Nanobody design against an antibiotic biosynthesis monooxygenase

Target, an antibiotic biosynthesis monooxygenase from unclassified Syntrophaceae: MIRVMIERHCQPGKEKQLRDLLLELRSVGMRQHGYITGETLREAENPSVFMVISTWITLEAWKVWQTSRQRLVVEEMIDCLLTETREVRVFVEDSEA

Starting nanobody, numbered sequentially along the chain: QVKLEESGGGSVQTGGSLRLTCAASGRWLFDAIQGWFRQAPGKEREFVSGITSPRLVIGYADSVKGRFTISRDNAKNTVDLQMNSLKPEDTAIYYCAAVSVIPGEQQDTFDAYWGQGTQVTVSS

The predicted pose of the binder on its target:
């Protein structure tokens, strides 16, 4: 399993629109093969900062979603609401052989 | 089974206006993310504008803000792009795209639908 962490910095006053788009993105993404779960968090002292943490069966499943045409349409609209490029970090389990 | 068809393209002089329409057939798109993309010769496809339903969120690329207006007609199942103050740089093939909400996960989990495109030409 892998975890994907995406940090987004929302333009002031656009938080409702961003939240609505993140719900749309989750609705599409949760139907993707290999999706396990996801959650949306906001930074406690800076509520314009959003963190989405998702769990996927494999890195390949995430990469198929990441480059999908479905994600492209929603992600372009999300990017219009941000102050900077989103930060994406992908983590694998630290398993000992 | 959703089919998208663009119309309203054509030739216009700089400063002119055109209205593009994207009609969805086959079924109603009420939980959808719909948008317009464009591709000029020799360039990559770029985002122009998008609209969601039923929660209305609208986005525009910086290059078209203030000149283009996207709207959705739920009764007609259409999405329109009103393009005003057109410039030669707006010359491109314009594509309608939609992402449908997928009930369950039986067969159609995540579908993106694209139209065949409509040419917009802006002469100086």
């Amino acid at each position: 399993m892998i975890r994907v962490m995406i940090e987004r910095h929302c333009q002031p006053g656009k938080e409702k629109q961003l939240r609505d788009l993140l719900l749309e993105l989750r609705s599409v993404g949760m139907r993707q093969h290999g999706y396990i779960t996801g959650e949306t968090l906001r930074e406690a002292e800076n509520p314009s900062v959003f963190m989405v943490i998702s769990t996927w069966i494999t890195l390949e499943a995430w990469k198929v979603w990441q480059t999908s045409r479905q994600r492209l349409v929603v992600e372009e609209m999300i990017d219009c609401l941000l102050t900077e490029t989103r930060e994406v970090r992908v983590f694998v389990e630290d398993s000992e052989a | 089974q959703v089919k998208l068809e663009e119309s309203g393209g054509g030739s216009v002089q700089t400063g002119g206006s055109l209205r593009l329409t994207c009609a969805a057939s086959g079924r109603w798109l009420f939980d959808a993310i719909q948008g317009w993309f464009r591709q000029a010769p020799g360039k990559e496809r770029e985002f122009v504008s998008g609209i969601t339903s039923p929660r209305l969120v609208i986005g525009y690329a910086d290059s078209v803000k203030g000149r283009f207006t996207i709207s959705r007609d739920n009764a007609k199942n259409t999405v329109d792009l009103q393009m005003n103050s057109l410039k030669p740089e707006d010359t491109a093939i314009y594509y309608c795209a939609a992402v449908s909400v997928i009930p369950g996960e039986q067969q159609d989990t995540f579908d993106a639908y694209w139209g065949q495109g409509t040419q917009v030409t802006v002469s100086s």

Nothing was measured in a lab: every structure and outcome below is a computed prediction.

1. In our computational screen, A112I was predicted to weaken binding. In the starting design, which served as the first template, CDR3 residue A112 lay against target R69 and Q70. Isoleucine traded these for target V73, while binder F37 lost target L72 and E76, and binder V57 lost target M77. A side chain branching so near the backbone may have fitted poorly and shifted the binder.

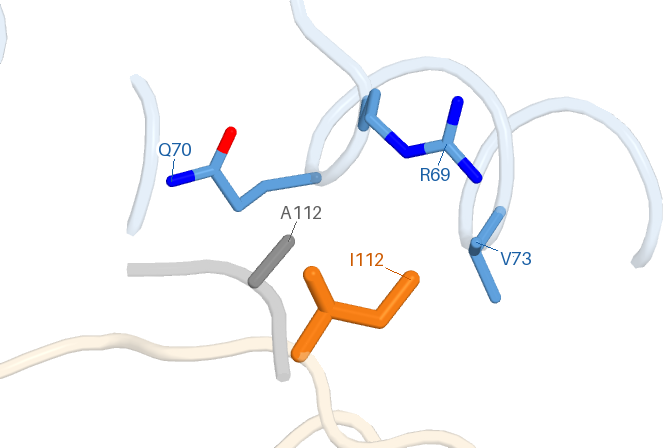
A112I with target R69, Q70 and V73; in close-ups the old side chain is gray, the new one orange and target residues blue. These views use one predicted model apiece and draw its polar contacts as dashes; the text counts only contacts that most of the models share.

2. Following I33L/V57A, the binder was expected to hold the target far less tightly. I33 in CDR1 had rested on target E24 and V74, and V57 in CDR2 on target Q17, L21 and M77. The variant could not be placed reliably. Reshaping one hydrophobic side chain or shortening the other could have loosened the fit.

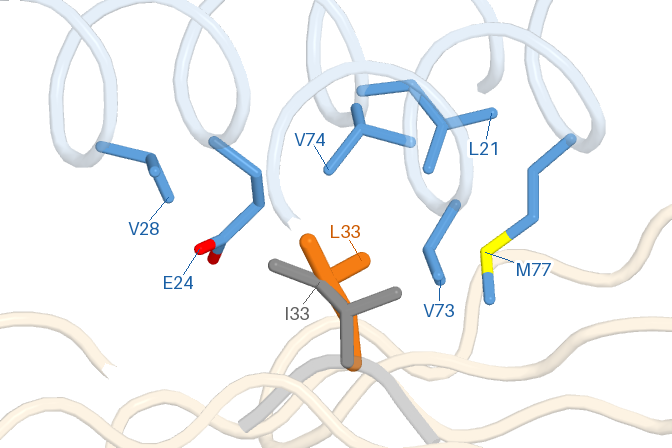
I33L with target L21, E24, V28, V73, V74 and M77.

3. With I33V/G50S/G104R, computed affinity turned out much lower, and the binding geometry was uncertain. Valine shortened the side chain facing target E24 and V74. Serine added a polar group at G50 in CDR2, which had just grazed target M77. G104 in CDR3 had made no consistent contact. The effects could not be separated.

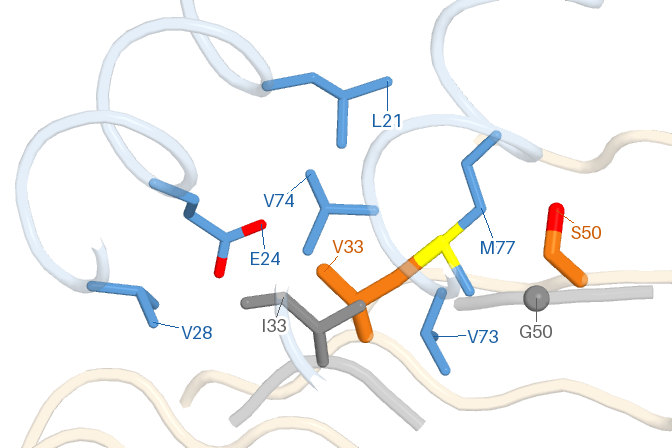
I33V and G50S with target L21, E24, V28, V73, V74 and M77.

4. Introducing G50S/F110V decreased predicted affinity. The ring of F110 in CDR3 had covered target V28, R31 and Q70, and the variant had no dependable model. Either the smaller side chain at 110 or a hydroxyl beside the nonpolar target M77 could have been responsible.

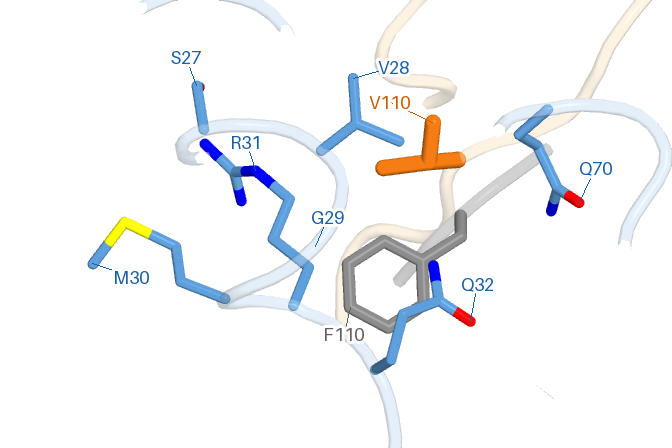
F110V with target S27, V28, G29, M30, R31, Q32 and Q70.

5. The verdict on T52L was an improvement in predicted binding. In CDR2, threonine had contacted target M77, whereas leucine reached target D20, L21 and E24. Binder I33 picked up M77 as binder V57 released it, and binder F37 lost target L72. The longer, nonpolar side chain probably gained by covering L21 and the carbon stems of the neighbouring acids. This variant became the template.

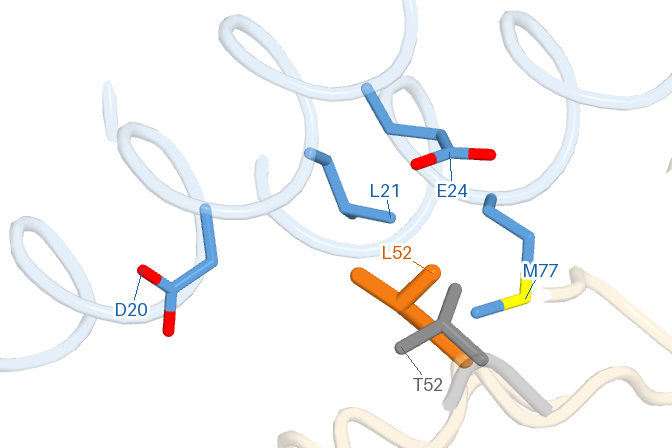
T52L with target D20, L21, E24 and M77.

6. G50S/F110V, now on the L52 template, was predicted to weaken binding sharply. G50 had still sat at the edge of target M77, and F110 had lain across target S27, V28 and R31. Again no trustworthy complex emerged, so L52 did not rescue the pair, and the contribution of each edit stayed unresolved.

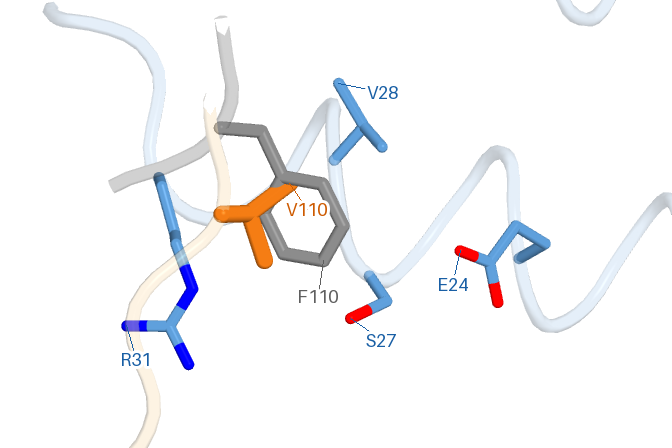
F110V with target E24, S27, V28 and R31.

7. Following R55Q, the binder was expected to bind more tightly. R55 in CDR2 had leaned on target D20 and formed a salt bridge with it. Glutamine kept the contact without the charge pairing. The contacts did not explain the gain, although exposed salt bridges often contribute little because water competes for both partners. Q55 was carried forward.

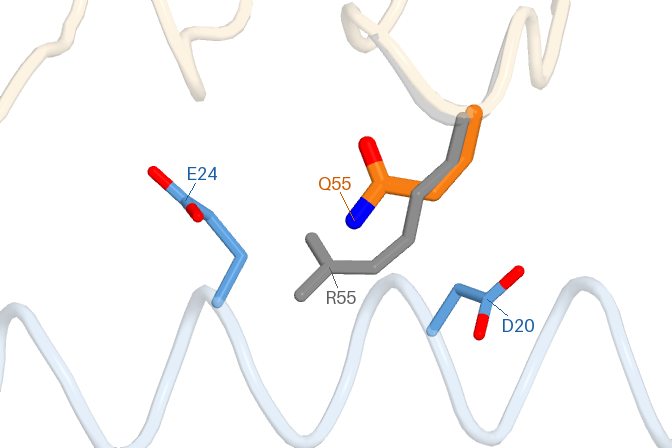
R55Q with target D20 and E24.

8. With V101R/A112L, modelled affinity came out higher. V101 in CDR3 had only brushed target S27 and R31, and arginine found no lasting partner. L112 kept target R69 and reached V73 in place of Q70. Binder F110 gained target S27, while binder F37 lost target E76. Leucine, which branches farther out than the isoleucine of trial 1, could span R69 and V73 and seemed the likelier contributor, but it was not tested alone. Both edits entered the template.

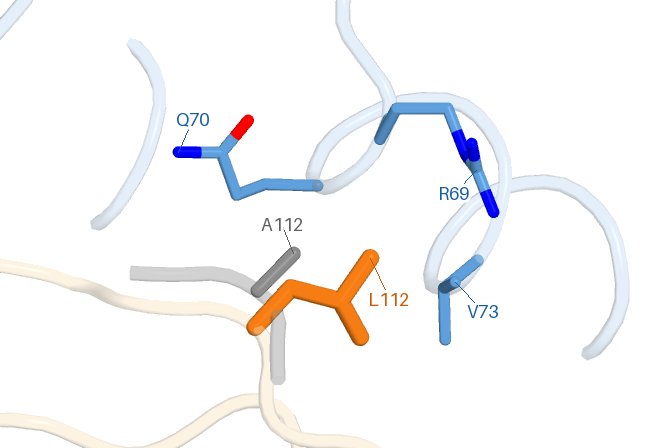
A112L with target R69, Q70 and V73.

9. Introducing G50D greatly decreased predicted affinity, leaving no reliable binding mode. Glycine had only skimmed target M77, and aspartate would bring bulk and charge toward that nonpolar side chain. Together with the G50S variants, this single edit suggested that position 50 had little room, or little tolerance for polar groups.

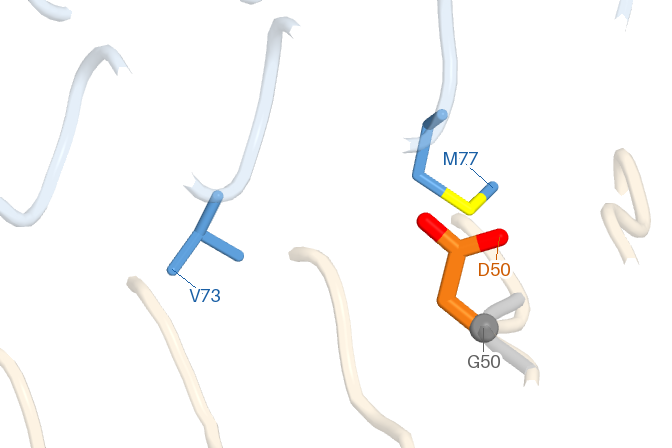
G50D with target V73 and M77, the variant laid onto the earlier design's pose.

10. For D31H/R101Y/F110V, the computed verdict was an improved binder. Y101 hydrogen-bonded to target E24 and S27 and lay against E24 and R31, where arginine had held nothing steadily. V110 kept target V28 and R31 but gave up S27 and a backbone hydrogen bond to Q70. In CDR1, binder D31 had grazed target E24, and histidine made no stable contact. Binder I33 lost target E24, and binder V99 lost target Q70.

Tyrosine was the most plausible source of the gain, though it was not isolated. That V110 was accepted here pointed toward G50S as the problem in trials 4 and 6, unless the newer residues compensated for the missing ring. All three edits were kept.

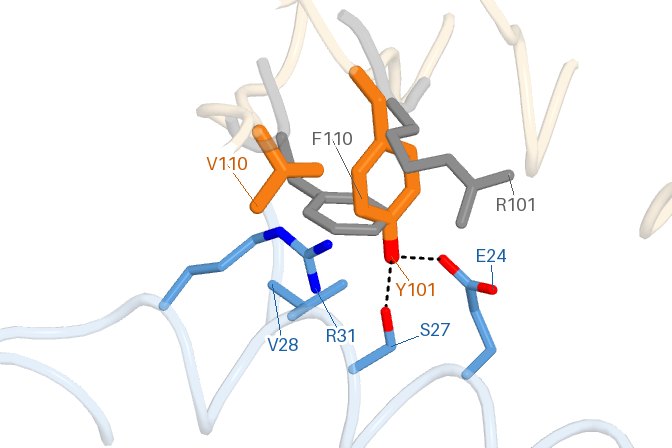
F110V and R101Y with target E24, S27, V28 and R31.

11. In the screen, Y101F was predicted to weaken binding. Without the hydroxyl, the hydrogen bonds from this position to target E24 and S27 disappeared, and the ring moved from target R31 toward V28 and V74 while staying on E24. Binder H31 and Q55 formed hydrogen bonds to target E24, and binder V110 lost target R31. The new bonds did not make up the difference, suggesting that the hydroxyl helped anchor the ring.

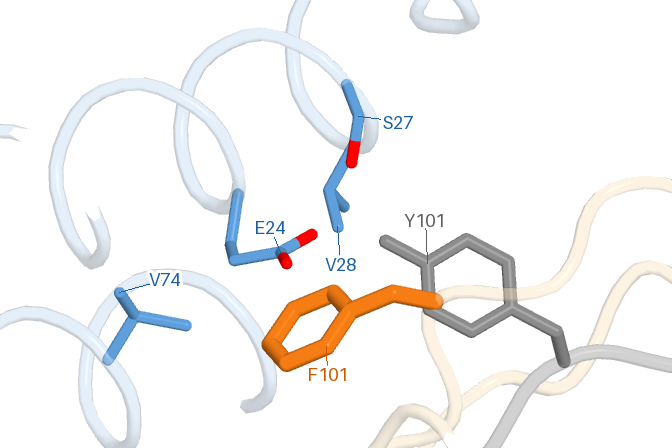
Y101F with target E24, S27, V28 and V74, the old binder laid onto the new pose.

12. Following G59Q/Y101S, the binder was expected to bind much less tightly. S101 still hydrogen-bonded to target E24 and touched S27, but no longer reached R31. In CDR2, G59 had been marginally in contact with target M77 and C80, and glutamine pressed against both, along with L81. Binder I33 regained target E24 and binder V99 regained Q70, while binder L112 lost V73. Losing the ring, or wedging a polar side chain into a hydrophobic patch, could each have outweighed the added contacts.

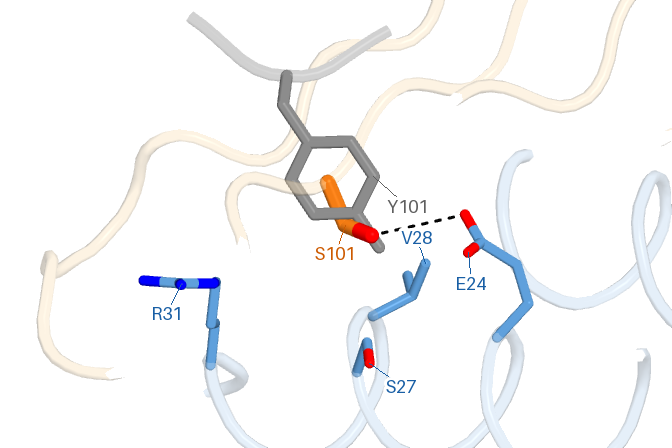
Y101S with target E24, S27, V28 and R31.

13. With G59Y/D108N, predicted affinity proved far lower, and the complex could not be modelled with confidence. Tyrosine put a large ring where glycine had faced target M77 and C80. Asparagine removed a CDR3 charge lying just within reach of target R31. Crowding at 59 would fit both this trial and the last, but neither isolated it.

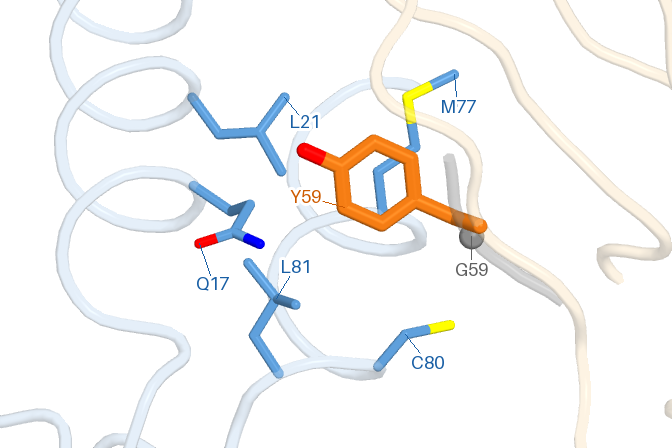
G59Y with target Q17, L21, M77, C80 and L81.

14. Introducing I33V/V57I left computed affinity about the same. I33 had been seated on target V74 and M77, whereas valine only brushed these and V73. I57 kept target Q17 and exchanged L21 for D20, and binder V99 regained target Q70. Both positions seemed to accept a similar branched, nonpolar residue, although opposing effects could have cancelled. The template was unchanged.

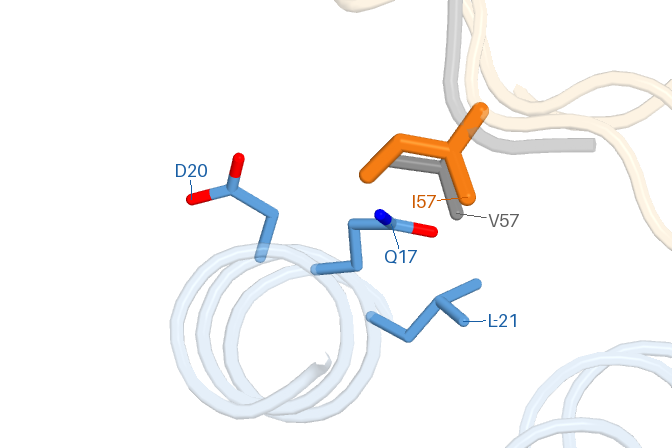
V57I with target Q17, D20 and L21.

15. V57N was judged a severely impaired binder in the prediction, with no well-defined placement. Valine had nestled against target Q17 and L21. Asparagine is similar in size but polar, and its amide would be costly to bury beside a leucine. This suggested that position 57 needed hydrophobic surface, consistent with the tolerated isoleucine and the poor result for the alanine variant in trial 2.

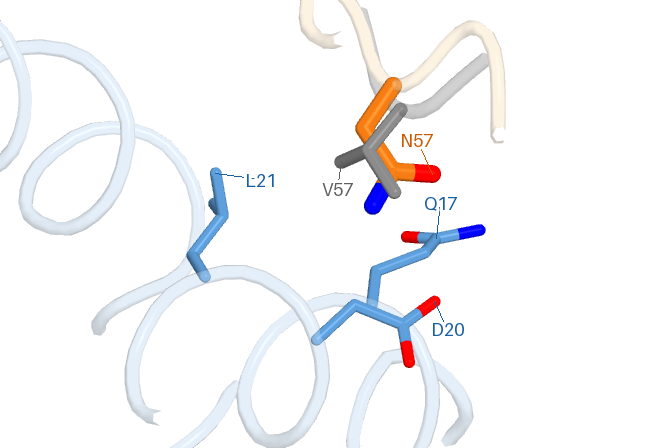
V57N with target Q17, D20 and L21.

16. I51V/V99A/Y101F was predicted to weaken binding greatly. Position 51 in CDR2 stayed at the fringe of target M77. In CDR3, V99 had rested on target V73, which alanine scarcely reached. F101 again lacked the hydrogen bonds and lay on target E24, V28 and V74, while binder V110 swapped target R31 for Q70. The drop exceeded that of Y101F alone, plausibly through thinner cover of V73, although I51V could have contributed.

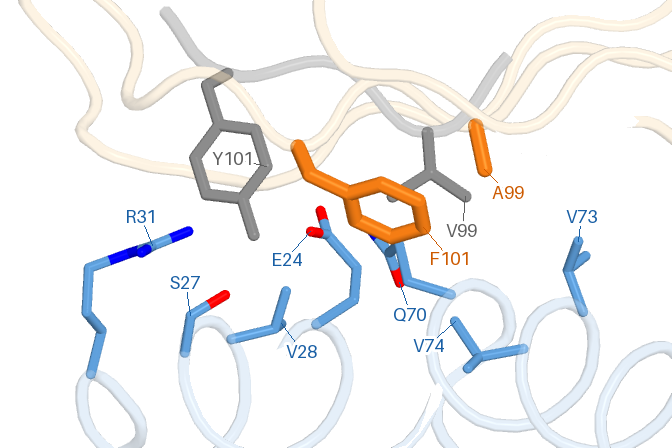
Y101F and V99A with target E24, S27, V28, R31, Q70, V73 and V74.

The best design was the template from trial 10, carrying D31H/T52L/R55Q/V101Y/F110V/A112L relative to the start. It was predicted to bind far better than the starting nanobody, with a confidently modelled interface.

Final sequence: QVKLEESGGGSVQTGGSLRLTCAASGRWLFHAIQGWFRQAPGKEREFVSGILSPQLVIGYADSVKGRFTISRDNAKNTVDLQMNSLKPEDTAIYYCAAVSYIPGEQQDTVDLYWGQGTQVTVSS

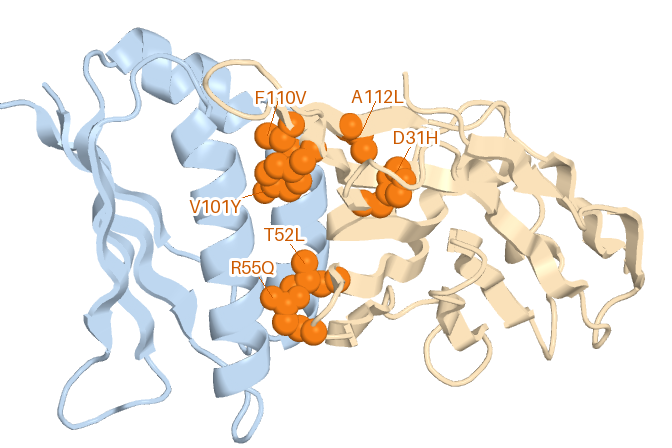
The whole final complex, with the target pale blue, the binder pale orange and side chains that differ from the start as orange spheres.

On this helical site, the predictions favored nonpolar side chains over target L21, V28, V73, V74 and M77. Binder L52 and V57 covered target L21, binder I33 covered V74 and M77, and binder V110 covered V28. Binder V99, L112 and framework F37 converged on target V73, while framework F47 lay on E76 and M77. Single edits supported leucine over threonine at 52 and valine over asparagine at 57.

At the polar part of the site, the predictions favored tyrosine at binder position 101, with its ring against target E24 and R31 and its hydroxyl available to E24 and S27. Neutral glutamine at 55 was preferred to an arginine salt bridge with target D20.

The predictions argued against aspartate at binder position 50, asparagine at 57, phenylalanine at 101 and isoleucine at 112. Less certainly, since the edits came in combinations, they also disfavored serine at 50 or 101, larger residues at 59 and alanine at 57 or 99. Both glycines facing target M77, at binder positions 50 and 59, appeared best left in place.